# A nanobody against ribosomal protein bS16

The starting design is a nanobody (VHH) that lays all three binding loops against helices and a neighboring loop of its target, small ribosomal subunit protein bS16. The structures and outcomes described here are all computational predictions, judged at the interface rather than measured.

Target sequence: MAVKIRLKRIGRHKHASYRIVVADSRSPRDGRFIQEIGIYQPVQEANTPALVRLDHEAAKKWLKVGAQPTDTVKNIFKKQGLYKEIREEKEEV

Starting nanobody: EVQLVESGGGLVQPGGSLRLSCAASGFTIRRYGMAWFRQAPGKEREFVAESIFGLNAFYGASVVGRFTMSRDDSKNTVYLQMNSLRAEDTAVYYCAADDVDSDSSEYQYWGQGTLVTVSS

Co-folded model of the target and the binder:
Amino acid sequence: MAVKIRLKRIGRHKHASYRIVVADSRSPRDGRFIQEIGIYQPVQEANTPALVRLDHEAAKKWLKVGAQPTDTVKNIFKKQGLYKEIREEKEEV
Amino acid sequence: EVQLVESGGGLVQPGGSLRLSCAASGFTIRRYGMAWFRQAPGKEREFVAESIFGLNAFYGASVVGRFTMSRDDSKNTVYLQMNSLRAEDTAVYYCAADDVDSDSSEYQYWGQGTLVTVSS
């Protein structure tokens, strides 16, 4: 299985933004992706928190079928509570 | 006191198999991403595999299809089954733990390592 979850950069100036995308690892980095599942804007100013918009259900679905996040995406998922959601769903039994 | 203790390393011929264990104490692995890393002499530490409860294990590209990671939460232990071993798999193998509910970007606990040597 060769599916990754990674960041795709938007823009070039001091206000960096990223799409969180699911892509086949065999696809070129600047090529096509399967699905966009969120947006990430890192902290850019002291009084502005980082912005994360994440489709939690899509992210969990892809993780469960073996999509592998990059280290940076994993950290986003941790801060969003995604792994806690997955664990709590399994503990319902 | 938190400890991760790896075991099962040794000398094995190319094409052979070996099973590593990592026993955790001082914390419960269920809430942690348990991972294996390896480091060959003169090289950077390389990600091998990670198990997060509720998900299939993730593998580094160099080992996918040959290595299988599993966890046994009742024994607070994780395992790495290494098949079809090659000379380039020679390294010290480390067990690591990452609290996946935390904001940390780092693995919080590391074992001392177990040496795997693949040689004719």

Numbering is sequential along each chain, with no antibody scheme. In CDR1, R30 forms a salt bridge with target E91, and R31 rests on target R87. CDR2 supplies the hydrophobic residues I52, F53, L55 and F58, while its E50 pairs with target K74. In CDR3, D98 and D101 meet the positive charges of target K74, K78 and R87.

Each trial mutates the baseline, the best design so far. Mutations carry forward only when the variant comes out ahead.

## The hydrophobic patch and its surroundings

What happens with L55A, D98T and Y107I? Binder L55 nestles among target L63, K64, Y83 and I86, D98 pairs with target K74 and K78, and Y107 grazes K74. Predicted affinity falls sharply, and no reliable pose emerges. Shrinking the leucine and removing a charge probably weakens two anchors at once.

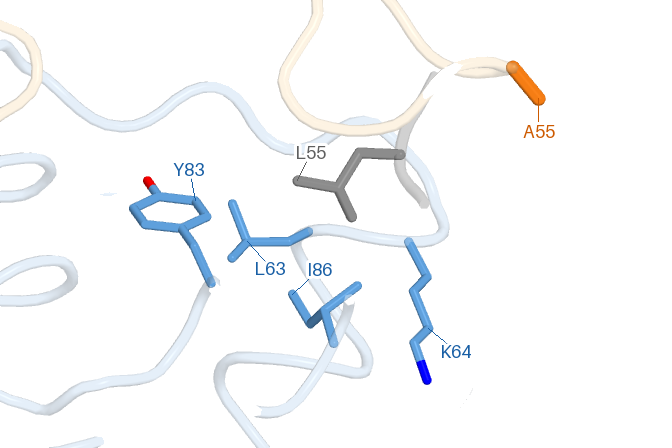
L55A overlaid on the baseline pose, with the old side chain gray, the new one orange, and target L63, K64, Y83 and I86 blue. Only one of the repeated predictions is pictured each time, with dashes for its possible hydrogen bonds; the description keeps to bonds found in a majority of the models.

How does D98T fare alongside F53Q and Y107F? Here L55 stays, and the CDR2 mutation replaces a ring lying against target R87 and K90. The variant comes out far behind in the prediction, its placement uncertain. The loss of D98's charge is a suspect in both trials, though neither isolates it.

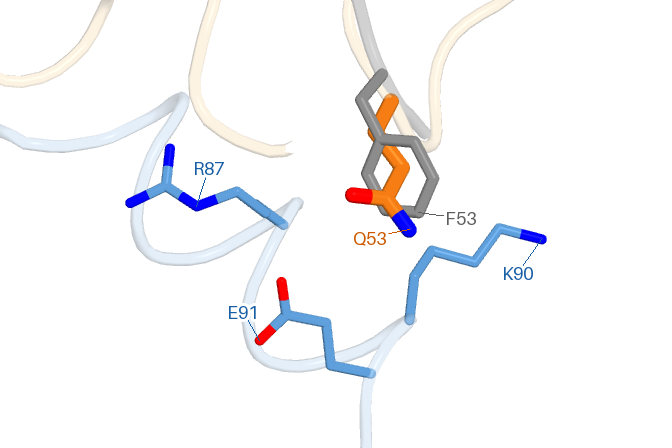
F53Q beside target R87, K90 and E91.

What about G54L and N56T, on either side of binder L55? G54 brushes target I86 and K90, and N56 just reaches target K64. Predicted affinity decreases steeply, with no dependable pose. Such light contacts hardly explain this, but the loop may rely on glycine's flexibility.

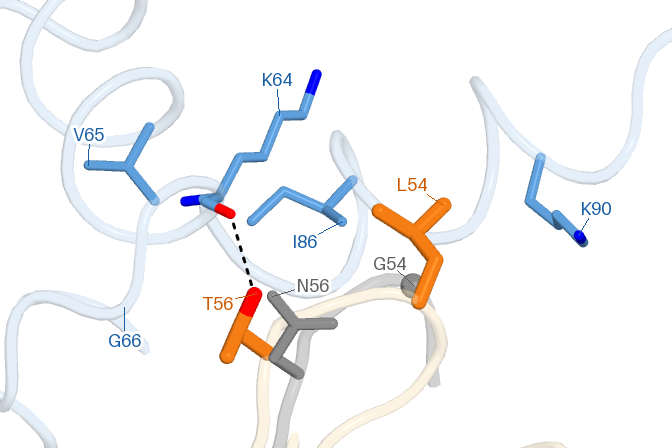
G54L and N56T near target K64, I86 and K90.

What do G54Y, D103Y and Y107E do? Binder G54 and Y107 make only glancing contacts, while D103 leans on target K79. Predicted affinity falls a long way. Y54 now touches target K64, I86 and K90 and hydrogen bonds to E89 and the I86 backbone, and Y103 meets target K79 and G81. Other contacts appear too, but binder F53 leaves target K90, and S104 loses its backbone hydrogen bond to target K78. The added bulk may unsettle the original fit.

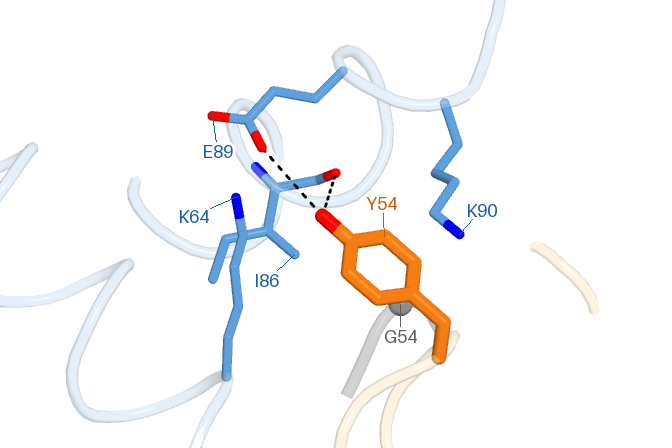
G54Y among target K64, I86, E89 and K90.

## CDR3 and the basic helices

Where do N56D, D99E and D101Y lead? Binder N56 and D99 skim target K64 and K78 respectively, and D101 forms a salt bridge with target R87. The variant lands far behind in the prediction and cannot be placed reliably. An extra acid elsewhere apparently cannot make up for the changes in CDR3.

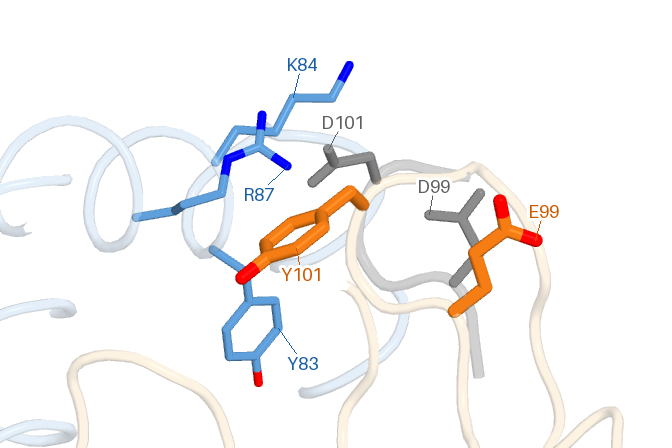
D101Y and D99E with target Y83, K84 and R87.

How does the nanobody take G33A, V100P and S102A? G33 has no lasting contact, V100 sits on target Y83, and S102 grazes target K78. Predicted affinity decreases greatly, leaving the pose unresolved. Proline may bend CDR3 out of shape, although any of the three could contribute.

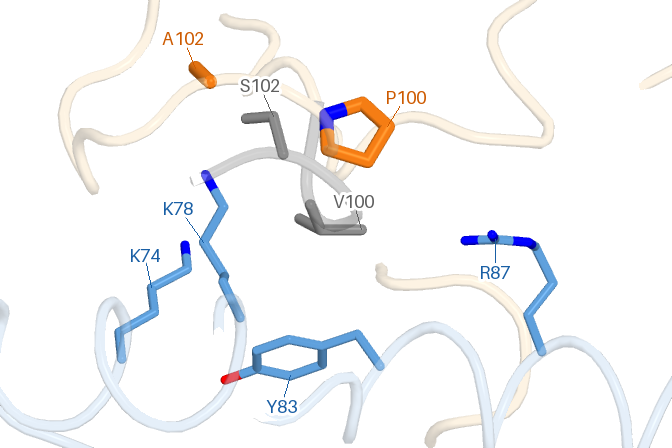
V100P and S102A near target K74, K78, Y83 and R87.

## Along the target's last helix

What follows from R30D, G54D and Y107V? Of the three original residues, only R30 has a firm contact, its salt bridge with target E91. Predicted affinity falls heavily, and no trustworthy pose results. Reversing that charge plausibly turns attraction into repulsion, and the glycine is lost again.

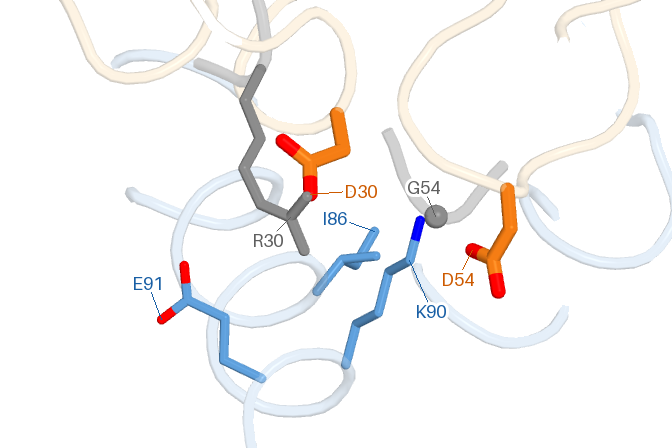
G54D and R30D beside target I86, K90 and E91.

What is the effect of R31F and D99A? Binder R31 lies against target R87, and D99 lightly touches target K78. This pair comes out well behind in the prediction. F31 and A99 keep the same contacts, which leaves the large drop unexplained. One possibility is that D99's charge matters near so many lysines.

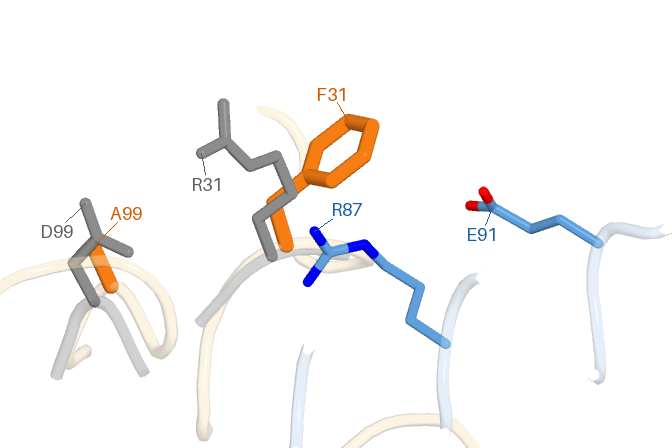
R31F and D99A, shown with target R87 and E91.

And F53S with Y59P? Binder F53 spans target R87 and K90, while Y59 brushes target Q68. Predicted affinity falls, though less steeply than in the earlier trials. S53 keeps only R87, P59 has no persistent contact, and binder R30 now sits near the like charge of R87. Serine is probably too small to stand in for the ring, and proline may add strain.

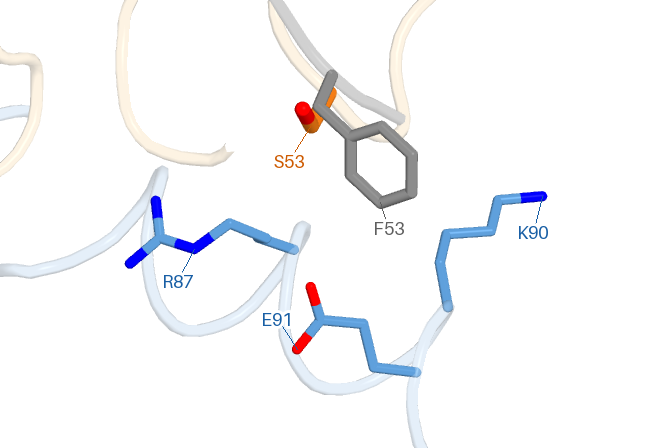
F53S facing target R87, K90 and E91.

How do R30L, E50D and F53L compare with the baseline? Binder R30 and E50 form salt bridges with target E91 and K74 respectively, and F53 covers target R87 and K90. There is a large decrease in predicted affinity, with no settled pose. Leucine cannot pair with E91, and the shorter aspartate may struggle to reach K74.

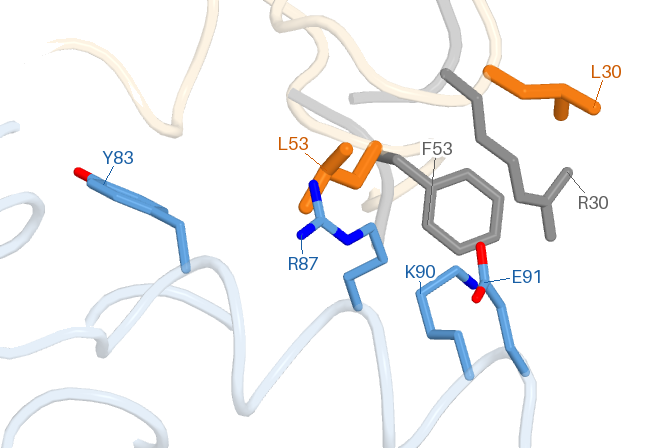
F53L and R30L with target Y83, R87, K90 and E91.

## Around target K78 and Y83

What comes of V100L and S102A? Binder V100 rests on target Y83, and S102 just reaches target K78. Predicted affinity rises, and both mutations enter the baseline. L100 touches K78 as well as Y83, A102 still only grazes K78, and binder R30 gains contact with target R87. Leucine's longer reach to the lysine's hydrocarbon stem is a likely reason, though it is not tested alone.

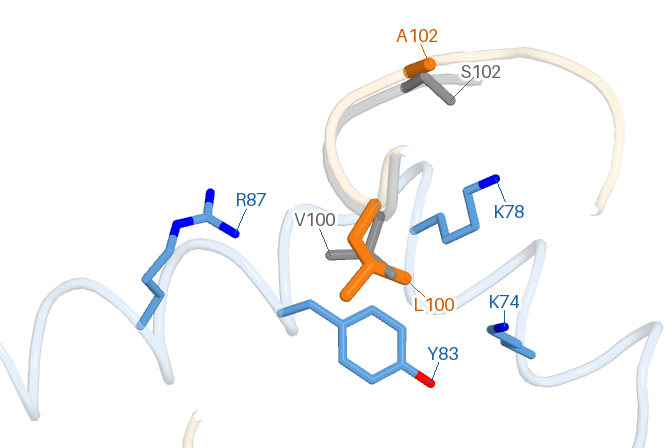
V100L and S102A near target K74, K78, Y83 and R87.

What happens on adding R31M, Y59S and D98G? Binder R31 contacts target R87, Y59 skims target Q68, and D98 bridges target K74 and K78. The variant comes out far behind in the prediction, without a clear pose. Glycine cannot make either salt bridge and may also loosen CDR3.

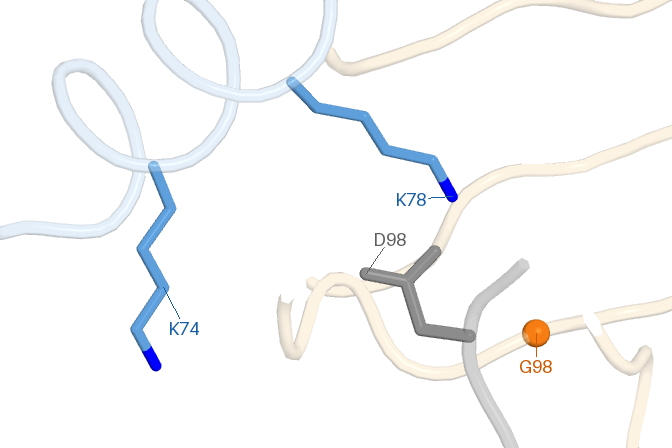
D98G beside target K74 and K78.

How about L55R and A102K? Binder L55 occupies the patch around target L63, Y83 and I86, while A102 lies at the edge of target K78. Predicted affinity decreases sharply, and the nanobody's position becomes uncertain. Both mutations bring positive charge to an already basic surface, which probably repels them.

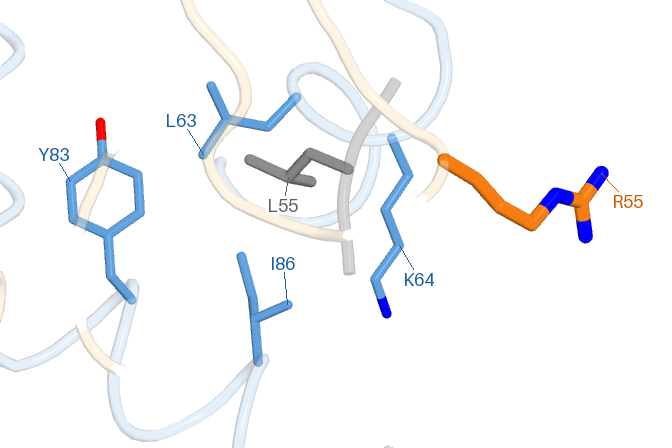
L55R overlaid on the baseline pose, with target L63, K64, Y83 and I86.

## CDR2 and its charged neighbors

What do F53L, G54R and D99E change? Binder F53 lies on target R87 and K90, G54 brushes target K64, I86 and K90, and in this baseline D99 makes a backbone hydrogen bond to target K78. Predicted affinity falls steeply. L53 contacts target Y83, I86 and R87, while R54 reaches target E91 and hydrogen bonds to the I86 backbone. However, E99 loses the hydrogen bond, L55 leaves I86, L100 leaves K78, and binder R31 nears the like charge of R87. The new contacts seem to displace more useful ones.

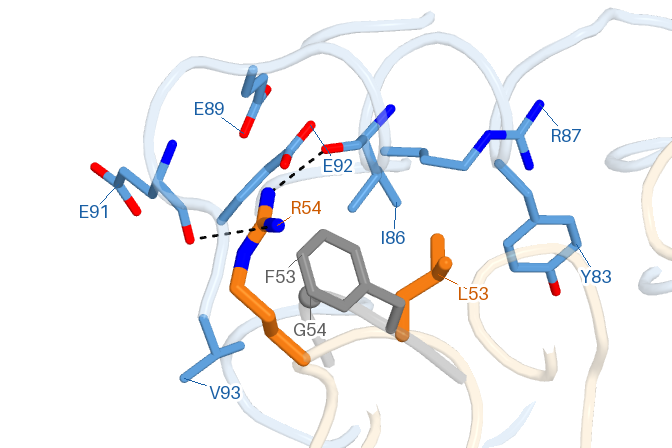
G54R and F53L among target Y83, I86, R87 and E91.

What if E50D and F53L come with binder R30 left in place? E50 pairs with target K74, and F53 rests on target R87 and K90. The variant is far behind in the prediction, with no reliable pose. Charge and hydrophobic character are both preserved, so side-chain length or shape probably matters.

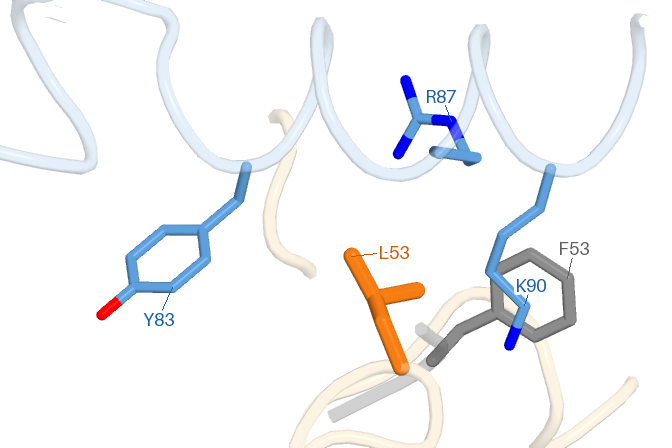
F53L near target Y83, R87 and K90.

How do L55W and D101L fare? Binder L55 fills the hydrophobic patch, and D101 pairs with target R87. Predicted affinity decreases by a wide margin. W55 keeps target L63, K64 and I86 but misses Y83, and L101 touches target K84 and R87 without a salt bridge. Binder I52 and F53 gain contacts while R30 and L100 lose some, suggesting a shifted fit that fails to repay the lost charge pair.

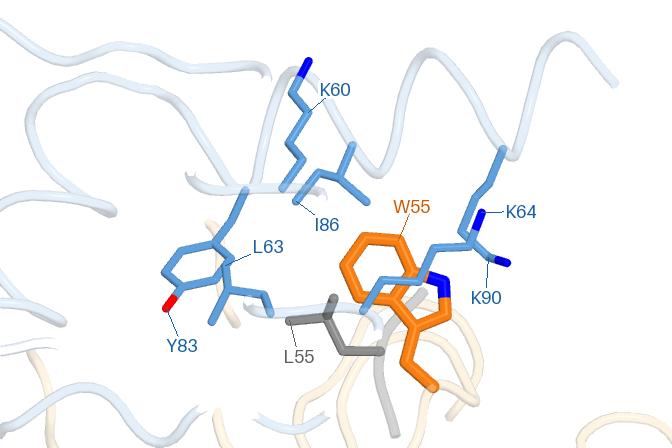
L55W among target L63, K64, Y83 and I86.

What about L55I and D98E? Binder L55 touches target L63, K64, Y83 and I86, and D98 engages target K74 and K78. The fall in predicted affinity is large. E98 keeps both salt bridges, but I55 loses K64 and binder L100 loses K78. These modest changes explain the result only partly, and may point to tight geometric requirements.

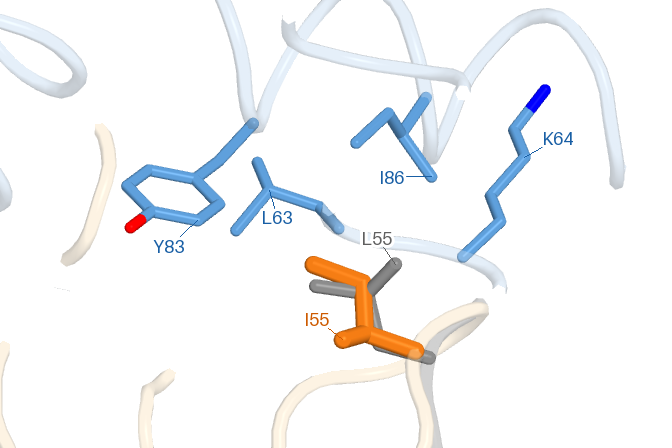
L55I with target L63, K64, Y83 and I86.

Where do R31Y, F53Y and E106D take the design? Binder R31 and F53 both touch target R87, F53 also meets target K90, and E106 has no stable contact. Predicted affinity increases, and all three join the baseline. Y31 stays on R87, Y53 keeps R87 and K90 while adding target E91, and D106 still lacks a steady partner. Tyrosine may suit these long, charged side chains, and removing R31 may ease repulsion, but the contributions cannot be separated.

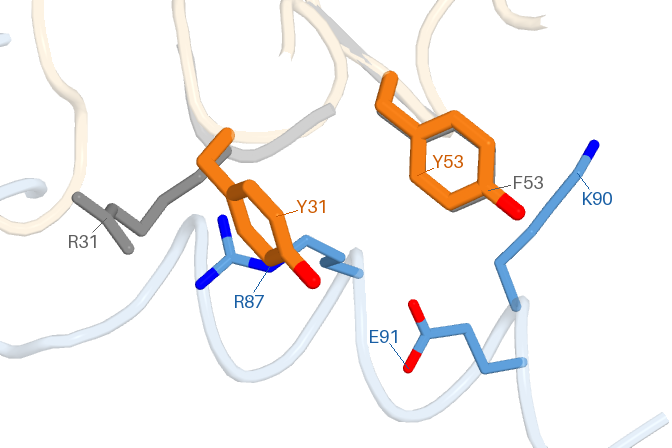
F53Y and R31Y beside target R87, K90 and E91.

What results from L55R, D99E and D101N? Binder L55 sits in the hydrophobic patch, D99 has its backbone hydrogen bond to target K78, and D101 pairs with target R87. The variant comes out far behind in the prediction, its pose undetermined. Placing a charge in the patch while giving up a salt bridge is the likely cost.

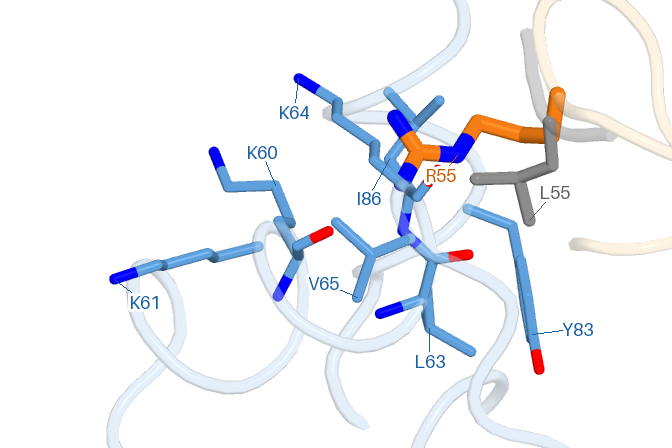
L55R overlaid on the baseline pose, near target L63, K64, Y83 and I86.

## The whole interface

The best design combines V100L and S102A with R31Y, F53Y and E106D. Its predicted affinity is higher than the starting design's, and its interface is modelled with confidence.

Final nanobody: EVQLVESGGGLVQPGGSLRLSCAASGFTIRYYGMAWFRQAPGKEREFVAESIYGLNAFYGASVVGRFTMSRDDSKNTVYLQMNSLRAEDTAVYYCAADDLDADSSDYQYWGQGTLVTVSS

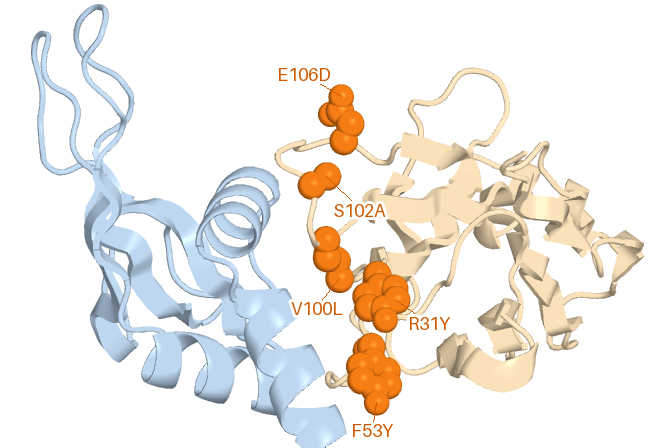
The final complex, with the target pale blue, the binder pale orange, and side chains that differ from the start as orange spheres.

## What bS16 wants from a binder

Every trial changes several residues, so preferences at single positions are inferences. The predictions favor a closely fitted hydrophobic center: leucine at binder position 55 against target L63, K64, Y83 and I86, isoleucine at 52 on Y83, and leucine at 100 spanning target K78 and Y83. Binder F58, never mutated, covers the target loop from G66 to P69.

Around that center, they favor acids of the original length, with binder E50, D98 and D101 facing target K74, K78 and R87, and D99 kept near K78. Along the last helix, they favor binder R30 opposite target E91, tyrosine at 31 on target R87, and tyrosine at 53 across R87, K90 and E91.

The predictions disfavor variants that replace binder G54 or L55, put a smaller side chain at 53, remove or resize those acids, introduce proline at 59 or 100, or add positive charge near the target's lysines. Extra contacts that come at the expense of the existing anchors also tend to accompany lower predicted affinity.